A nanobody against the YopX protein of Nekkelsvirus

The only cysteine in the target, YopX from Nekkelsvirus, lay in a loop at the modelled binding site, near a tryptophan, a tyrosine and several acidic residues. All structures and binding effects described here came from computation, and none was measured at the bench.

Target sequence: MKKQVIILSTDSGDWEGMYINGKLIDEGHTLGEGNNKIYLLEQSEIHGFNSGDVEFKELTESDSENVANYGCMLDSISDYIDAYTS

Starting nanobody: EVQLVESGGGLVQPGGSLRLSCTTSTSISSIRRVGWYRQAPGKQRELVASINSFGSTNYADSMKGRFTISRDNARNTVFLEMNNLTTEDTAVYYCNAVDIWTGGIITEYWGQGTQVTVSS

Predicted structure:
Amino acid sequence: MKKQVIILSTDSGDWEGMYINGKLIDEGHTLGEGNNKIYLLEQSEIHGFNSGDVEFKELTESDSENVANYGCMLDSISDYIDAYTS
Amino acid sequence: EVQLVESGGGLVQPGGSLRLSCTTSTSISSIRRVGWYRQAPGKQRELVASINSFGSTNYADSMKGRFTISRDNARNTVFLEMNNLTTEDTAVYYCNAVDIWTGGIITEYWGQGTQVTVSS
């Protein structure tokens, strides 16, 4: 069963969250900023996904402002107004 | 509802150290983010440091290396260790907590503040 894994970052790039099947698993300044193969390999073993299947997306400006205001990513991708553009 | 109680403020000489404590009324491990803000007279409130339920910390650039945030889940307490203090650090320090609920609802809590005064 393939899981949807998204690394979602603010538009400034200062904050990121990892979402699995739309649910927040981890957040911080620089998770697997695209090239952190060790981080993704470790997380893929813990949560059961292929690190090569990870998508990297950027929050919209409006949703990034909400994250910046509170210093927190939302628990579900579906809780964002728009979340991201393709 | 989360209640926050700050302690540890006071008067200290330049170069000195203080440790602030913020004790929460609920389990700190269930609160998404707890942090410290400060406000000097005539200035806007600014982030000092925060720690989230994942253990990730965030520091304002000017505090890096001097201040350390940590938590003790067994005591429901977040600490701010402040070292090498200067008169520029004089402010009221506030504990802040953020919780996030289903549907993206955000609840924010503030303590009453504790005064830190750095004076020779």

Numbering ran sequentially along each chain, with no antibody scheme. Initially, binder R32 in CDR1 formed salt bridges with target E27 and D75, touched C72 and hydrogen-bonded to the M73 backbone. Binder F54 in CDR2 lay along the target strand from L24 to E27, while CDR3 met Y70, C72 and L74. Every swap was made in the binder's parent sequence, the best design at that point.

Candidate 1. It seemed from the prediction that R to V at position 33 (CDR1), with V to L at position 98 (CDR3), favored binding. V33 kept contact with target C72 but gave up the arginine's contact with G71 and hydrogen bond to the Y70 backbone. Residue 98 moved from C72 to Y70. Binder N52 gained hydrogen bonds to target E27 and G71, perhaps using vacated space, while CDR3 shed some contacts. Both swaps were kept.

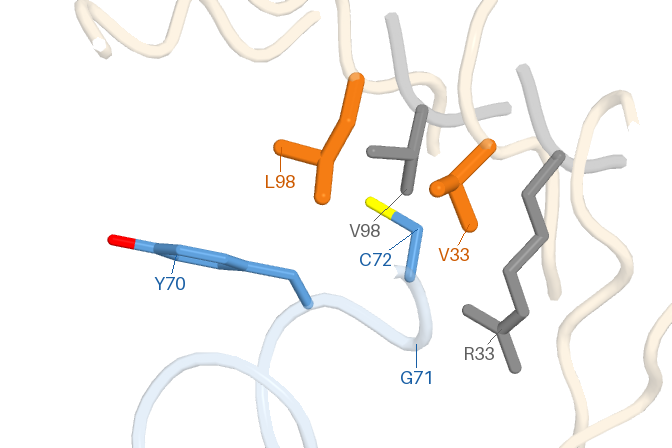
R to V at position 33 and V to L at position 98 near target Y70, G71 and C72, with old side chains gray, new ones orange and target residues blue. Only one of the repeated predictions is pictured each time, with dashes for its possible hydrogen bonds; a bond that most other predictions lack is treated as absent in the text.

Candidate 2. With R to G at position 32 and I to V at position 106 (CDR3), the binder was expected to bind far less avidly. No reliable complex emerged. Glycine could not supply the arginine's salt bridges, and valine offered less reach toward target Y70. The parent sequence stood.

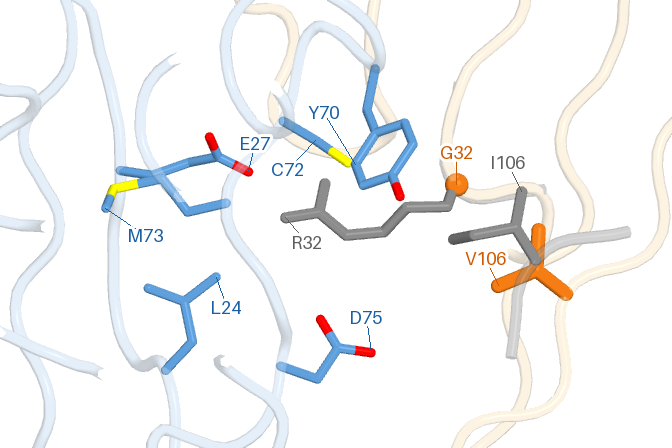
R to G at position 32 and I to V at position 106, overlaid on the parent pose near target E27, Y70 and D75.

Candidate 3. Applied to the parent sequence, T to K at position 57 (CDR2) and G to T at position 103 (CDR3) were predicted to be highly detrimental, and were dropped. The binder's placement became uncertain. T57 had bonded to target H29 through its backbone, and G103 had only grazed D79, so the contacts offered little explanation.

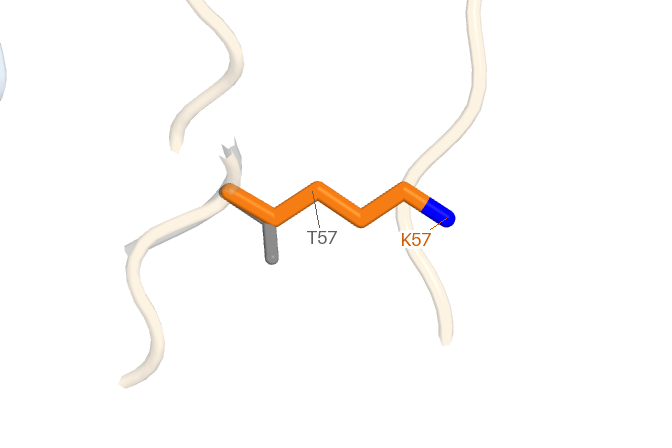
T to K at position 57, overlaid on the parent pose, with no target residue near enough to draw.

Candidate 4. Next came R to W at position 32 and N to K at position 52 (CDR2). They hurt predicted binding badly, leaving no trustworthy pose, and were discarded. Both original residues had engaged target E27 and C72. Tryptophan lacked the charge, and lysine, though positive, may have been too long for the asparagine's niche.

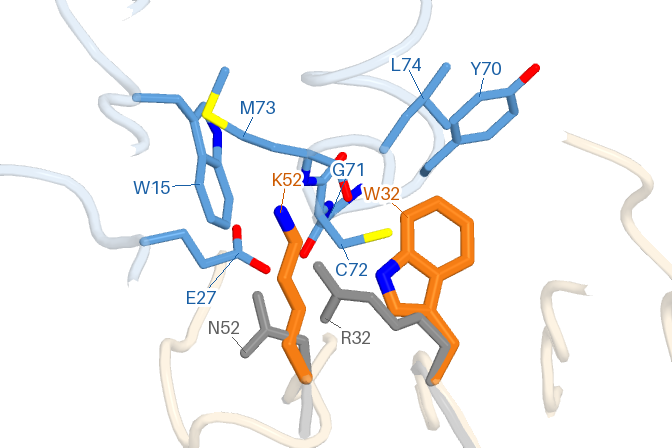
R to W at position 32 and N to K at position 52, overlaid on the parent pose near target W15, E27 and C72.

Candidate 5. When N to T at position 52 and S to V at position 56 (CDR2) were made, the binder was predicted to bind better. T52 lost the bond to the target's G71 backbone but kept the E27 hydrogen bond and C72 contact, and added W15. Serine 56 had touched only W15, whereas valine also reached E27, G28 and H29. Compact, branched side chains apparently suited this surface. This became the parent sequence.

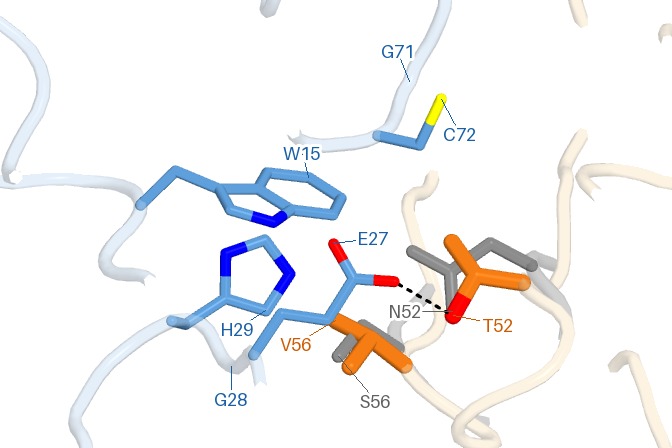
N to T at position 52 and S to V at position 56 near target W15, E27, G28 and H29.

Candidate 6. It seemed that I to L at position 31 (CDR1), with D to R at position 99 (CDR3), was favorable to modelled binding. Neither position touched the target consistently before or after, and binder I100 lost target Y70 and L74, so contacts did not explain the gain. A more positive binder may have suited this acidic target. Both swaps were carried forward.

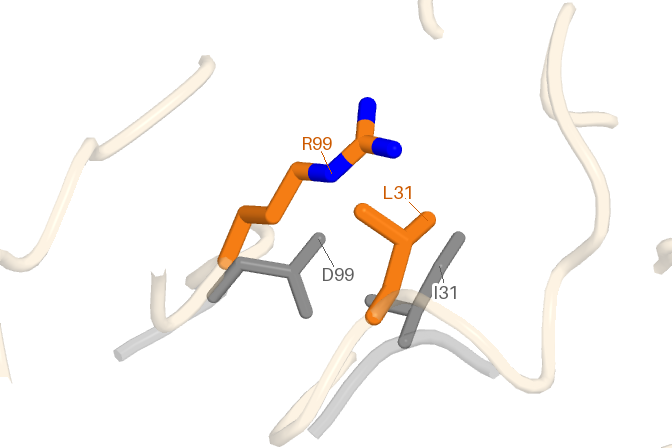
I to L at position 31 and D to R at position 99, with no target residue near enough to draw.

Candidate 7. With G to R at position 103 and G to T at position 104, the binder was computed to bind much less avidly. It found no dependable placement. Both glycines had merely brushed target D79, and CDR3 may have needed their flexibility or small size. Neither swap was kept.

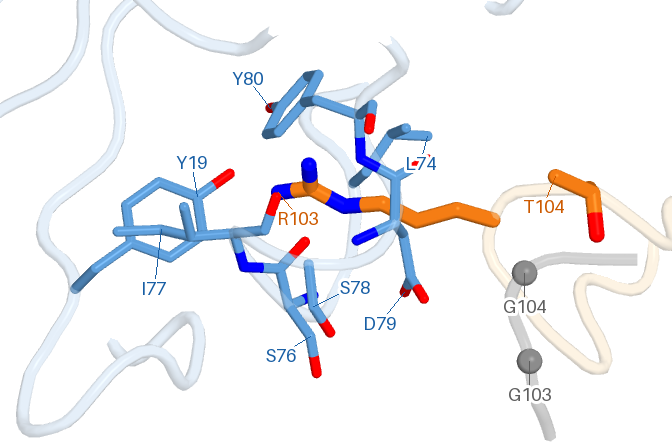
G to R at position 103 and G to T at position 104, overlaid on the parent pose near target S78, D79 and Y80.

Candidate 8. F to I at position 54, together with L to G at position 98, was predicted to be severely detrimental, and was rejected. The complex could not be modelled convincingly. The pair removed both the ring covering target L24 through E27 and the side chain resting on Y70, and either loss could have mattered.

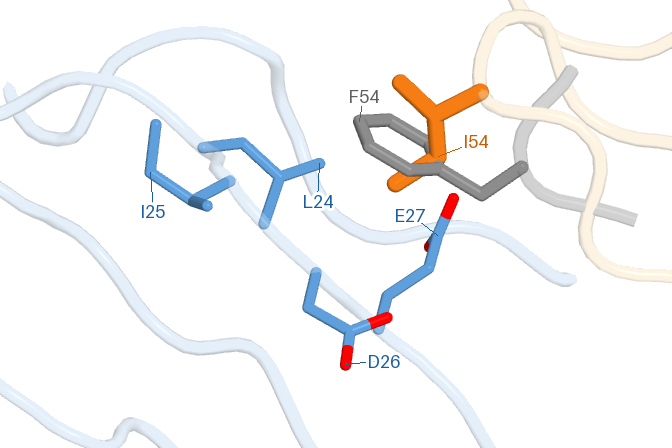
F to I at position 54 beside target L24, I25, D26 and E27.

Candidate 9. Here the swaps were R to N at position 32 and V to F at position 56. They greatly hurt predicted binding, and no clear pose remained. Asparagine was too short and neutral to reproduce the bridges to target E27 and D75, while phenylalanine may have crowded W15. The parent sequence was retained.

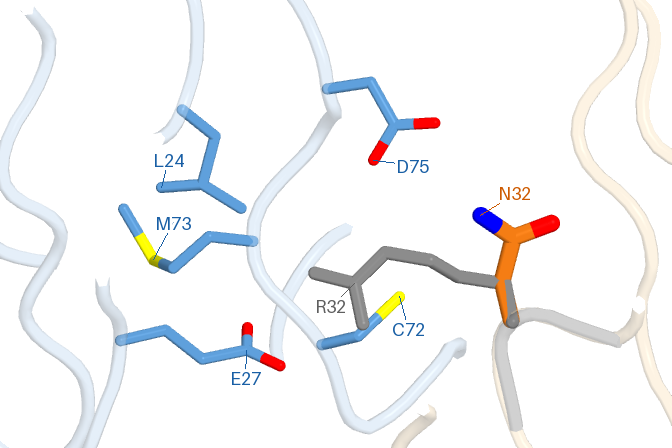
R to N at position 32, overlaid on the parent pose near target E27, C72, M73 and D75.

Candidate 10. When F to I at position 54 and V to M at position 56 were made, the binder was expected to bind far worse. I54 lost target I25. M56 kept the valine's partners, but binder T52 lost target W15. Greasiness alone apparently did not reproduce the fit, and the candidate was set aside.

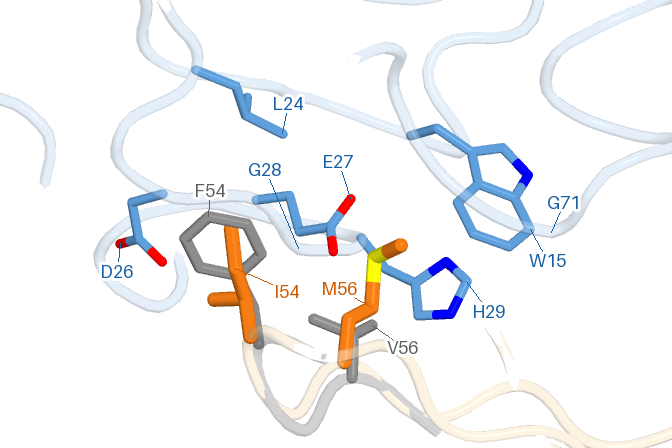
F to I at position 54 and V to M at position 56 near target W15, L24, D26 and E27.

Candidate 11. It seemed that V to N at position 56, with N to R at position 58 (CDR2), was very unfavorable to predicted binding. N56 hydrogen-bonded to the target's E27 backbone, and residue 58, previously just brushing H29, bonded to the A68 backbone. However, binder T52 lost its E27 hydrogen bond and its contacts with W15 and C72. The new bonds apparently could not compensate, and both swaps were dropped.

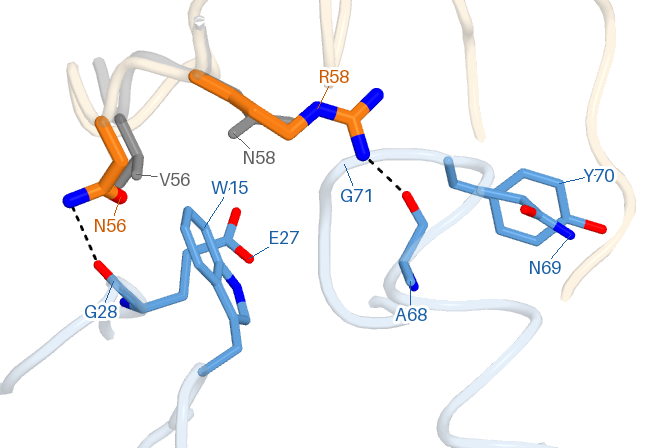
V to N at position 56 and N to R at position 58 near target W15, E27, G28 and A68.

Candidate 12. With R to F at position 32 and G to H at position 104, the binder was predicted to bind far less avidly. Its position was unresolved. An uncharged ring could not pair with target E27 and D75, and histidine added bulk near D79. The parent sequence stayed.

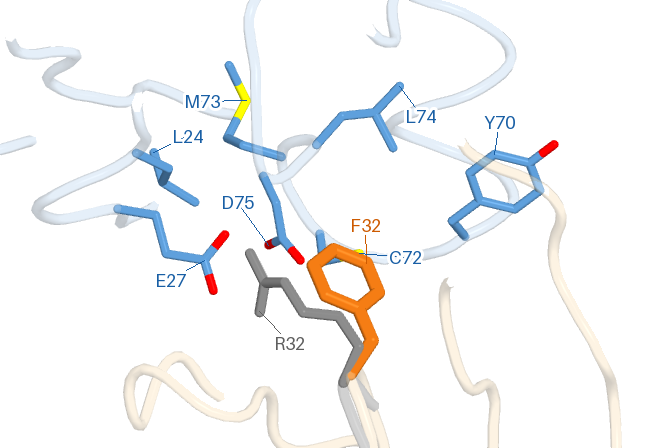
R to F at position 32, overlaid on the parent pose near target E27, C72 and D75.

Candidate 13. Applied together, V to L at position 33 and T to A at position 52 were predicted to be strongly detrimental, and were not kept. No credible pose resulted. Both original residues had touched target C72. Leucine may have fitted poorly there, and alanine lacked the hydroxyl that bonded to E27.

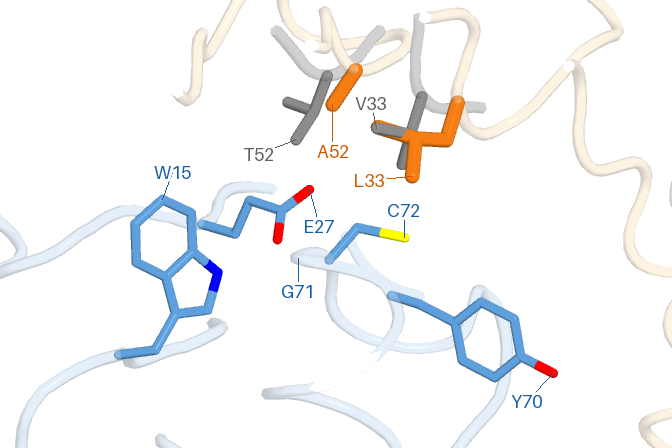
V to L at position 33 and T to A at position 52 near target W15, E27 and C72.

Candidate 14. This candidate combined R to I at position 32 with F to H at position 54. The pair hurt computed binding heavily and was discarded. I32 retained only target C72, losing both salt bridges and the M73 bond. H54 hydrogen-bonded to E27 but lost I25 and D26. Binder I100 gained target L74, D75 and D79, apparently too little in return.

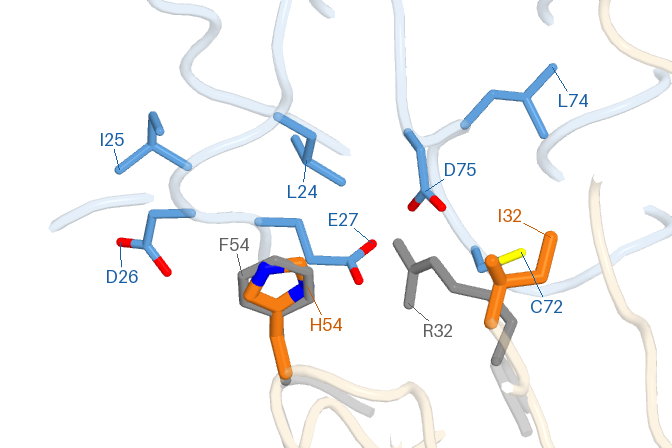
R to I at position 32 and F to H at position 54 near target L24, E27, C72 and D75.

Candidate 15. When F to L at position 54 and G to D at position 103 were made, predicted binding was much worse. L54 held only target L24 and D26, and binder T52 and V56 also lost contacts. D103 still only grazed target D79, where like charges may have repelled. The parent sequence was unchanged.

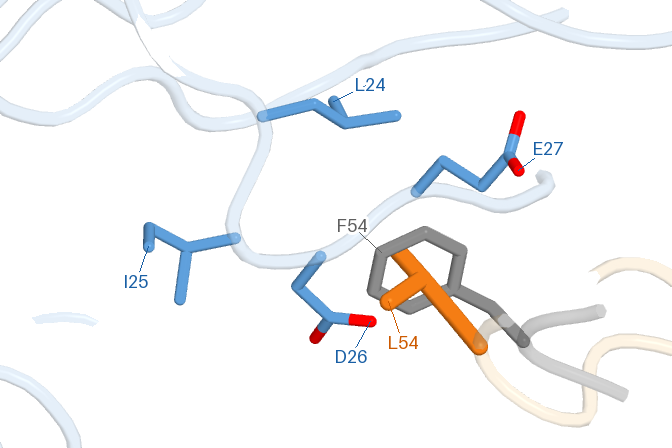
F to L at position 54 beside target L24, I25, D26 and E27.

Candidate 16. It seemed that F to Q at position 54, with V to L at position 56, was deeply unfavorable to modelled binding. Polar Q54 had no lasting hold on the strand. L56 kept the valine's partners, but binder T52 lost target W15 and E27. A new bond from framework Y37 to the target's N69 backbone suggested a shifted pose. Neither swap was retained.

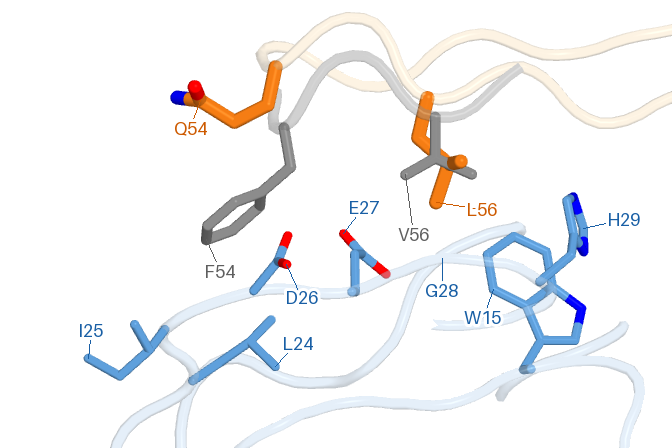
F to Q at position 54 and V to L at position 56 near target W15, L24, E27 and G28.

Candidate 6 was the best overall, with a confidently modelled interface and far better predicted binding than the start. It carried L31, V33, T52, V56, L98 and R99.

Final nanobody: EVQLVESGGGLVQPGGSLRLSCTTSTSISSLRVVGWYRQAPGKQRELVASITSFGVTNYADSMKGRFTISRDNARNTVFLEMNNLTTEDTAVYYCNALRIWTGGIITEYWGQGTQVTVSS

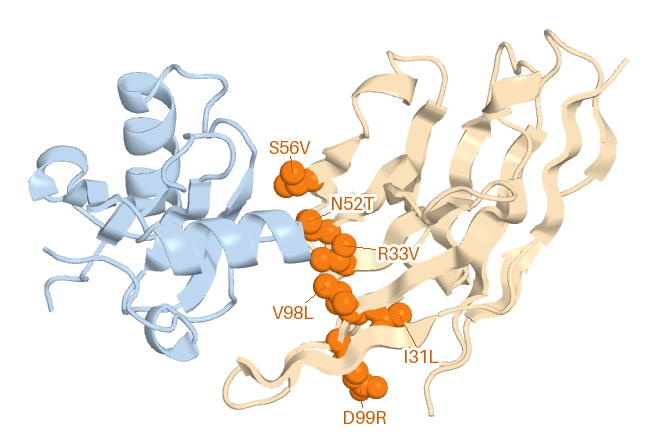
The final complex, with the target pale blue, the binder pale orange and side chains differing from the start as orange spheres.

Because swaps always came in pairs, individual roles remained inferences. The predictions favored arginine at binder position 32, bridging target E27 and D75, and phenylalanine at 54, spanning L24 through E27. Every candidate replacing either fared far worse. They also favored compact side chains around target C72 and W15: valine at 33 and 56, and threonine at 52, which also bonded to E27. Hydrophobic L98 and I106 covered target Y70, and the backbone of binder T57 held H29. The changes to avoid, on these predictions, were losing the charge at 32, losing the phenyl ring at 54, enlarging V56 or making it polar, replacing the glycines at 103 and 104, and gaining peripheral hydrogen bonds at the expense of the contacts around T52.